The target is chorismate mutase: MIAIRGAITVNVDSKEAILEGTELMLRTIIEENNLNDDEIISIVFSATKDLTQIYPAVAARNLGITCASLLCVQEMYVAESLAKCLRILMHVEKNLLQKDIKHVYLRDAKILRPDLTKKG

The starting nanobody, numbered sequentially along its chain, is: QVQLVESGGGSVQAGGSLRLSCVASGDTYRIRVMGWFRQAPGKEREGVAALNRGDGSTYYADSVKGRFTVSLDNAKNTVYLQMNSLKPEDTALYYCAATPIRFSDSLDPEKYQYWGQGTQVTVSA

The two are predicted to dock like this:
Amino acid sequence: MIAIRGAITVNVDSKEAILEGTELMLRTIIEENNLNDDEIISIVFSATKDLTQIYPAVAARNLGITCASLLCVQEMYVAESLAKCLRILMHVEKNLLQKDIKHVYLRDAKILRPDLTKKG
Amino acid sequence: QVQLVESGGGSVQAGGSLRLSCVASGDTYRIRVMGWFRQAPGKEREGVAALNRGDGSTYYADSVKGRFTVSLDNAKNTVYLQMNSLKPEDTALYYCAATPIRFSDSLDPEKYQYWGQGTQVTVSA
Repeated sequence: MIAIRGAITVNVDSKEAILEGTELMLRTIIEENNLNDDEIISIVFSATKDLTQIYPAVAARNLGITCASLLCVQEMYVAESLAKCLRILMHVEKNLLQKDIKHVYLRDAKILRPDLTKKG
Repeated sequence: QVQLVESGGGSVQAGGSLRLSCVASGDTYRIRVMGWFRQAPGKEREGVAALNRGDGSTYYADSVKGRFTVSLDNAKNTVYLQMNSLKPEDTALYYCAATPIRFSDSLDPEKYQYWGQGTQVTVSA
């Protein structure tokens, strides 16, 4: 079992922006790691408290993610932290090494990288 | 929203060839897998061929292996089905379909989210 992280920001607290951002993040993770629907075991979504209009997990269902268990939580508040941020933790059953997985940090969430090189 | 439009269907004698085309438009970035399906009268829709846009992998039903070839032109967002050595059993309404996520059985129609209107292929004895 391996774990994949993702993060993205959205520009406005709206259903459309939250769904669009979450879908982009999920699709990028799936493509970068060559995942099948039945390999995704669980996805935990977090949203900062300034994102309130819809559960990000709806984007996963819209993408056709049918096997995974989904949970949405509110991101722990930290003063001056990145606003309007969506994150995920995805657990995957695939024959990959944890060191070979590709985490995804998009838009302003690129500042959250554990810092290494070429992530999108 | 993704729209799929098939073309290239028609009538041909057994042993002949046809090339089907499917043009995708709209939010084509949402498409990871494209597939061809067919439905003969009174039968269930079945998978024919599929192509993963990411790695170029292709999948074929046993009944068409060696005769049909699926291919992709990314620049035109178009998938093709080259059908050679056609048999009367290939007569059906052929559908193009697409889905944003790959799954274990790429020929399972229940896993596809976007569908075209279909193009008729008729193969006479």

All structures and binding outcomes here are predictions, and none has been checked by experiment.

What happens with Ile101→Leu/Ser104→Ile in the nanobody's CDR3 loop? The starting design has no reliable placement on the target, so neither original residue has contacts to describe. Computed binding goes down, and the start remains the working design. The variant cannot be placed reliably either, which leaves the decline without a structural explanation.

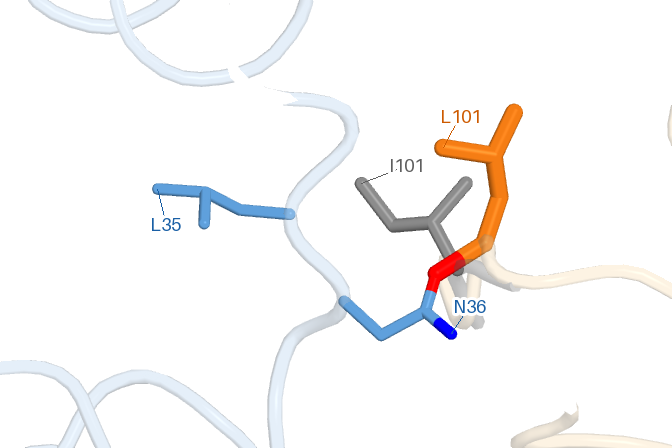
Ile101→Leu is shown with the old binder laid onto the new pose, the old side chain in gray, the new one in orange, and target Leu35 and Asn36 in blue. In every panel, a dashed line is a polar contact in that particular model; the text follows the consensus of the predictions, so the two can differ.

How does Pro100→Trp fare, at another CDR3 position with no defined contacts? It is predicted to strengthen binding and enters the working design. The nanobody now has a credible pose, with Trp100 resting against target Arg27, Ile30, Glu31 and Leu63. The broad indole ring probably anchors the loop by covering the two hydrophobic residues and the carbon-rich stems of the charged ones. Removing proline may also let the backbone adjust.

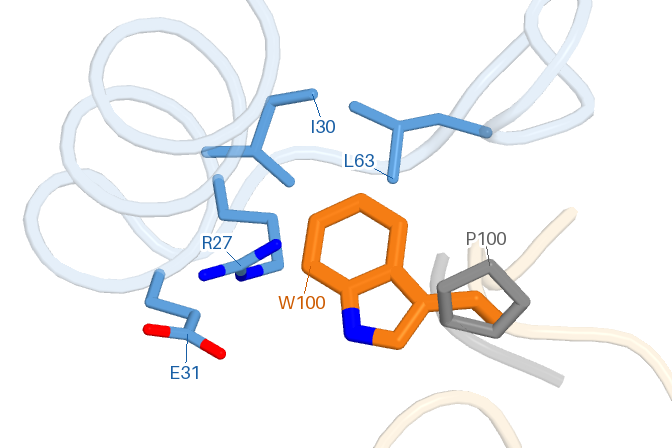
Pro100→Trp is shown with target Arg27, Ile30, Glu31 and Leu63.

What about Arg30→Leu in CDR1, where the arginine forms a salt bridge with target Glu23? Predicted affinity is essentially unchanged, and the working design keeps Arg30. Leucine finds no lasting partner, and binder Arg102 loses its hydrogen bond to target Asn36. The salt bridge seems to add little here, perhaps because water competes well for charges on a protein surface.

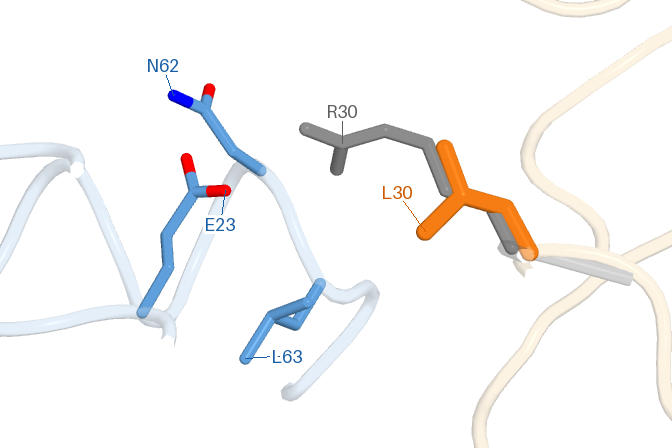
Arg30→Leu appears alongside target Glu23, Asn62 and Leu63.

What does Gly54→Arg do in CDR2, where the glycine has no consistent contact with the target? The predicted effect is negative, so glycine stays. The variant no longer settles into a dependable pose. No lost contact at this position explains that, though glycine may permit a loop shape that arginine cannot easily adopt.

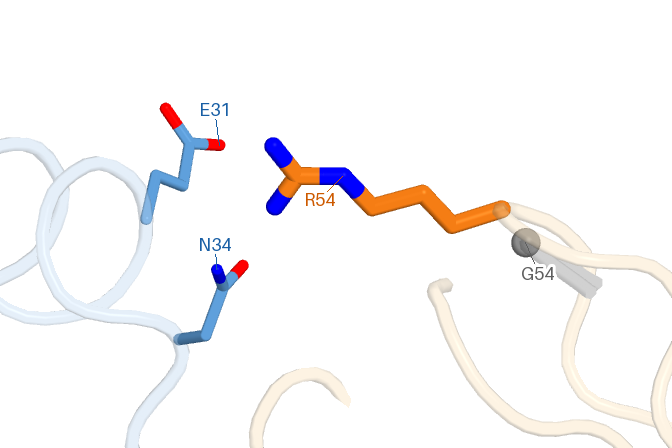
Gly54→Arg is drawn with target Glu31 and Asn34.

Binder Ile101 now lies against target Asn36, Asp37 and Gly64, so what follows from Ile101→Leu alone? Computed binding goes down sharply, and the substitution is dropped. The complex loses its well-defined arrangement. Leucine matches isoleucine in size and is similarly hydrophobic, but it branches one carbon farther from the backbone. This suggests that the site is sensitive to the exact shape of the side chain.

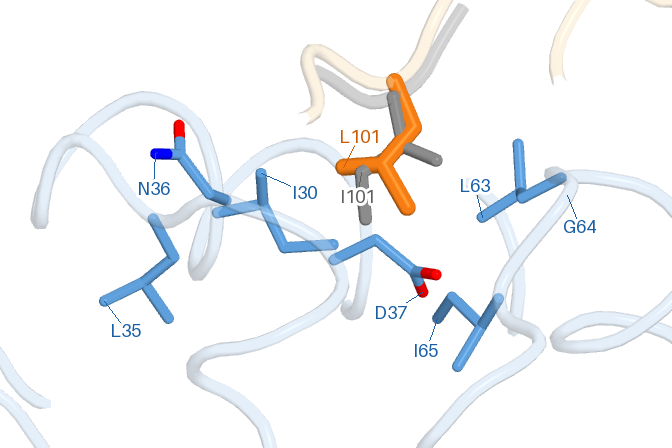
Ile101→Leu is shown with target Ile30, Leu35, Asn36, Asp37, Leu63, Gly64 and Ile65.

And Ile101→Tyr/Ser104→Tyr, which replaces that same isoleucine along with a serine hydrogen-bonded to target Asp38? The pair underperforms badly in silico and is set aside. No trustworthy pose remains. A tyrosine ring may be too bulky for the space that isoleucine fills, but this step cannot separate the effects of the two substitutions.

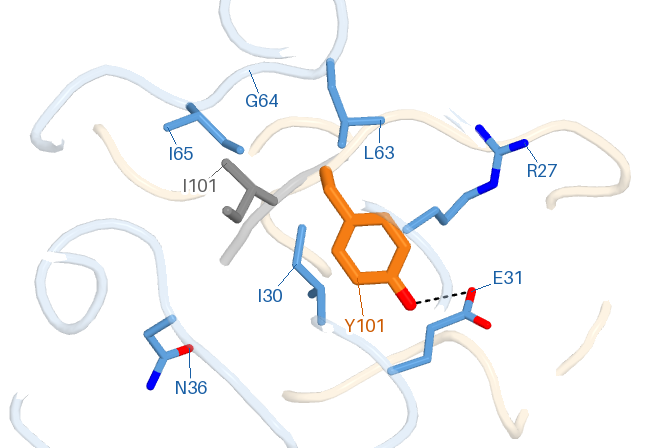
Ile101→Tyr appears with target Arg27, Ile30, Glu31, Asn36, Leu63, Gly64 and Ile65.

What is the effect of Arg102→Ser? This CDR3 arginine hydrogen-bonds to target Asn34 and Asn36, while its backbone pairs with that of target Asp37. Predicted affinity falls steeply, so Arg102 stays. With serine, the nanobody has no clear placement. Serine could in principle make the same backbone bond, so the likely loss is arginine's long reach and its ability to donate hydrogen bonds to the asparagines.

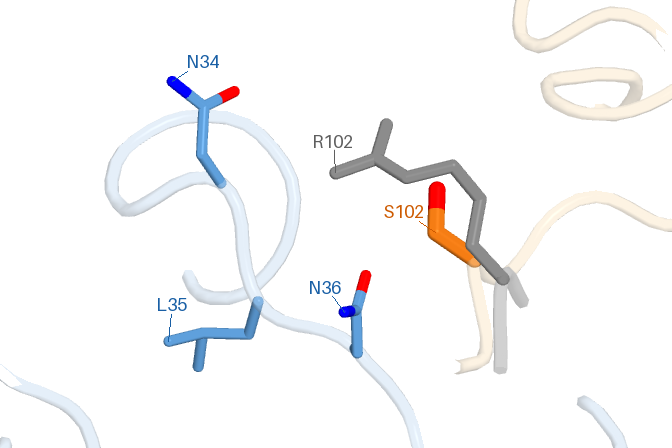
Arg102→Ser is drawn with target Asn34, Leu35 and Asn36.

How does the design respond to Arg32→Phe/Ile101→Leu? Arg32 in CDR1 only grazes target Ile30 and Glu31, while binder Ile101 sits against target Asn36, Asp37 and Gly64. The pair is predicted to weaken binding greatly and is not kept. The pose again becomes uncertain. Leucine at binder position 101 was already very damaging alone, so this step says little about the phenylalanine.

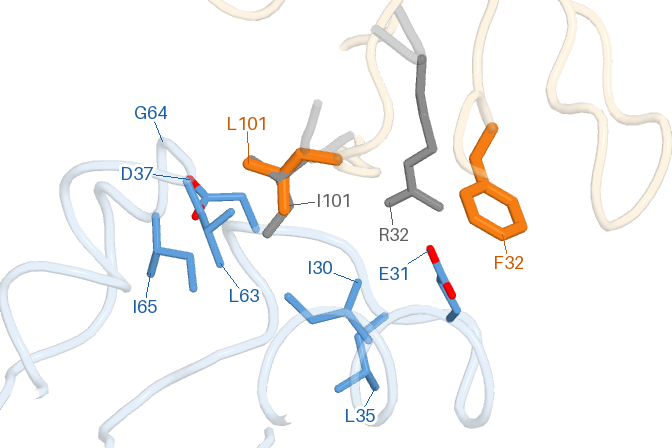
Arg32→Phe/Ile101→Leu is shown with target Ile30, Glu31, Leu35, Asp37, Leu63, Gly64 and Ile65.

What comes of Ser104→Gln/Gln113→Leu in CDR3? The serine hydrogen-bonds to target Asp38, and Gln113 bonds to the backbone of target Asn62 while leaning on target Gly64. Computed binding goes up, and both substitutions join the working design. Binder Gln104 holds target Asp38 through a backbone hydrogen bond, and binder Leu113 nestles against target Leu63 and Gly64, although binder Lys111 loses its bond to target Thr66. Added hydrophobic contact is a plausible reason, but neither substitution is tested alone.

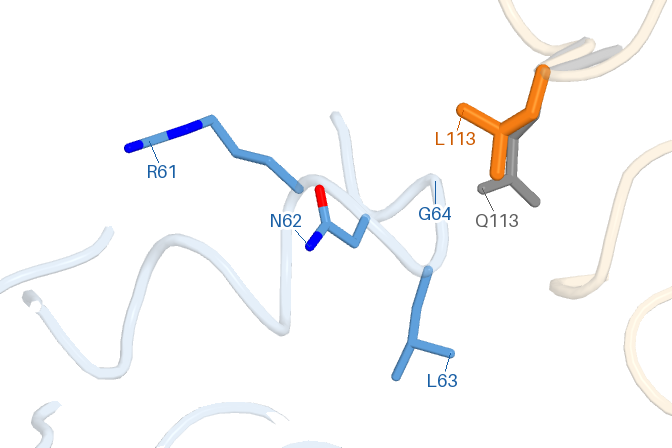
Gln113→Leu appears with target Arg61, Asn62, Leu63 and Gly64.

With that leucine resting on target Leu63 and Gly64, what does Leu113→Phe bring? The predicted effect is strongly negative, and leucine is retained. The variant has no convincing pose. Since both glutamine and leucine are accommodated here, the trouble is probably the bulk and rigidity of the ring.

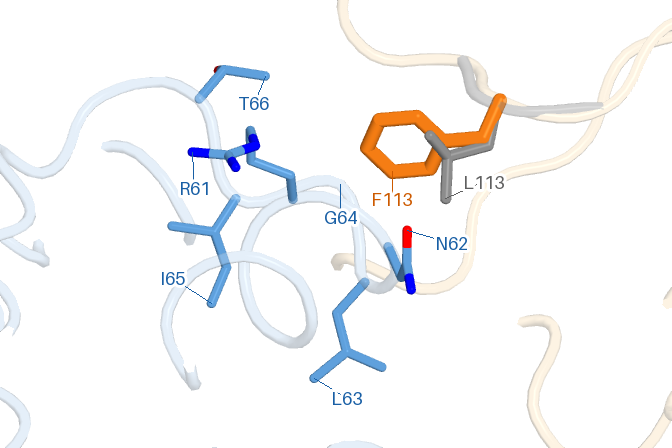
Leu113→Phe is laid onto the earlier design's pose, with target Arg61, Asn62, Leu63, Gly64, Ile65 and Thr66.

Where does Thr99→Val/Ser106→Thr lead, given that neither CDR3 residue is in steady contact with the target? It outperforms the working design in silico, and both substitutions are carried forward. Val99 merely brushes target Leu63 and Gly64, and binder Thr106 still has no regular partner.

The larger changes lie elsewhere. Binder Arg30 now touches target Asn62, binder Arg32 forms a salt bridge with target Glu31, and binder Ile101 pairs backbone to backbone with target Leu63. Meanwhile, binder Gln104 and Leu113 give up their earlier contacts. Valine and threonine both branch next to the backbone, and one or both substitutions may subtly reshape the loop and reseat the interface.

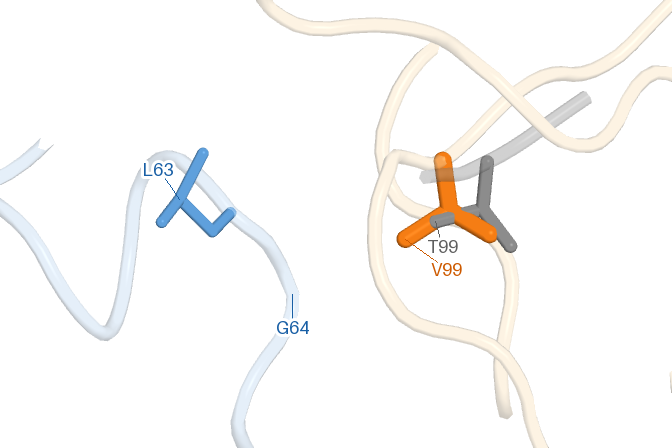
Thr99→Val is drawn with target Leu63 and Gly64.

What happens under Arg32→Leu/Ile101→Tyr? The arginine holds the salt bridge to target Glu31, and the isoleucine now fits among target Ile30, Asp37, Leu63, Gly64 and Ile65. Predicted affinity falls a long way, so the working design is unchanged. The variant cannot be positioned with any certainty. Losing the charge pair, crowding the isoleucine's site, or both could be responsible.

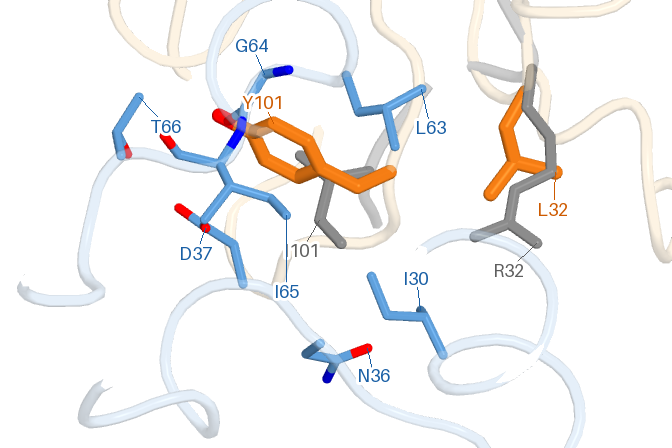
Arg32→Leu/Ile101→Tyr is laid onto the earlier design's pose, with target Ile30, Asn36, Asp37, Leu63, Gly64, Ile65 and Thr66.

How about Arg32→His/Phe103→Leu, which changes the same arginine and a CDR3 phenylalanine that lightly touches target Asn36 and Asp37? Computed binding goes down markedly, and neither substitution is kept. His32 only skims target Glu31, as binder Leu103 does target Asp37. Binder Arg102 and Leu113 gain some packing, but binder Arg30 and Tyr114 let go of target Asn62, and binder Ile101 stops packing against target Leu63. Histidine is shorter than arginine and mostly neutral, so the missing salt bridge is a likely cause, though the leucine may share the blame.

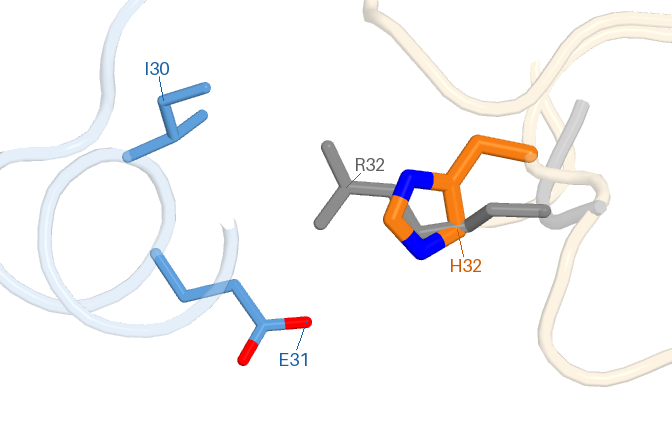
Arg32→His is shown with target Ile30 and Glu31.

What results from Ile101→Val/Tyr114→Arg, replacing the well-surrounded isoleucine and a CDR3 tyrosine hydrogen-bonded to the backbone of target Asn62? The pair is predicted to weaken binding severely and is discarded. Val101 reaches only target Asp37, and binder Arg114 makes no stable contact. The binder also loses the Arg32 salt bridge, the contact of its Arg30 with target Asn62, and that of its Trp100 with target Arg27. Valine may underfill the site while arginine fails to replace tyrosine's bond, but their shares are unknown.

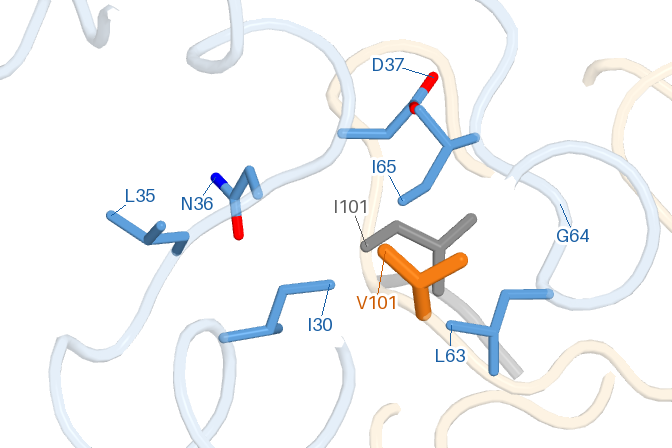
Ile101→Val appears with target Ile30, Leu35, Asn36, Asp37, Leu63, Gly64 and Ile65.

What does Tyr29→Arg do in CDR1, where the tyrosine lies against target Arg27? Predicted affinity rises, and the working design takes the substitution. Binder Arg29 sits near the equally positive target Arg27, and binder Asp27 comes near the equally negative target Glu23. The binder also loses Ile101's packing with target Leu63, its Arg102 bond to the backbone of target Asn34, and a bond from its Lys111 to target Thr66. These contacts do not explain the gain.

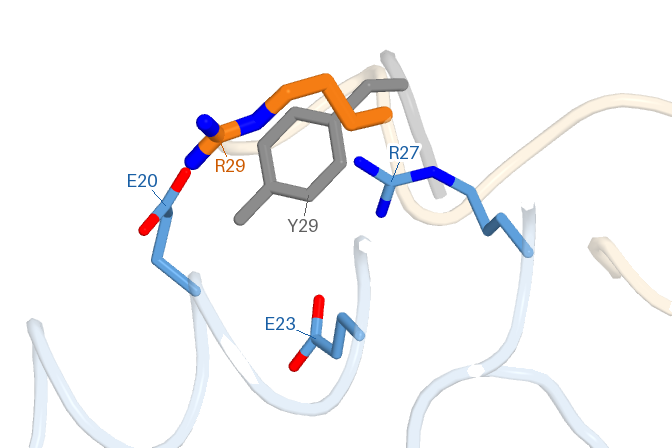
Tyr29→Arg is drawn with target Glu20, Glu23 and Arg27.

How does Arg32→Tyr/Arg102→Gly turn out? The first arginine pairs with target Glu31, and the second bonds to target Asn34, Asn36 and the backbone of Asp37. The variant underperforms by a wide margin in silico and is not adopted. Binder Tyr32 has no steady partner, and Gly102 keeps only the backbone bond. Other contacts shift: binder Ile101 trades target Ile30 for Asn36, binder Gln104 and Lys111 engage target Asp38, and binder Arg30 stops packing against target Glu23. The new contacts apparently cannot make up for the two arginine side chains.

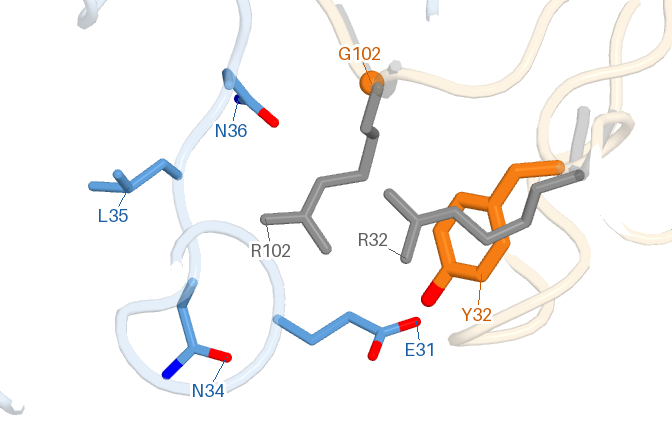
Arg32→Tyr/Arg102→Gly is shown with target Glu31, Asn34, Leu35 and Asn36.

The best design overall carries Tyr29→Arg/Thr99→Val/Pro100→Trp/Ser104→Gln/Ser106→Thr/Gln113→Leu. It has a confidently modelled interface and far outperforms the start in silico. Its sequence is: QVQLVESGGGSVQAGGSLRLSCVASGDTRRIRVMGWFRQAPGKEREGVAALNRGDGSTYYADSVKGRFTVSLDNAKNTVYLQMNSLKPEDTALYYCAAVWIRFQDTLDPEKYLYWGQGTQVTVSA

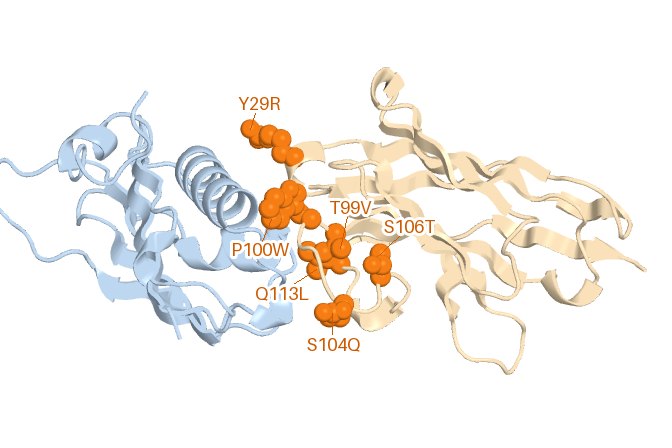
The whole final complex is shown with the target in pale blue, the binder in pale orange, and the side chains that differ from the start as orange spheres.

For this target, the predictions favor a CDR3 built around three consecutive residues. Position 100 calls for a large aromatic side chain, with tryptophan covering target Arg27, Ile30, Glu31 and Leu63. Binder position 101 suits isoleucine, fitted against target Ile30, Asp37, Gly64 and Ile65 and backbone-bonded to target Leu63. Binder position 102 suits a long hydrogen-bond donor, with arginine reaching target Asn34 and Asn36.

Around this core, the favored binder keeps Arg32 opposite target Glu31, and its Leu113 and Tyr114 against target Asn62, although support for these choices comes largely from paired substitutions. Its Lys111 and Arg30 add salt bridges to target Asp37 and Glu23, the latter apparently dispensable when tested. The predictions also favor binder Arg29 and the Val99 and Thr106 pair, for reasons their direct contacts do not reveal. They argue against changing the shape or size of binder Ile101, shortening Arg102, placing phenylalanine at position 113, or putting arginine in place of Gly54.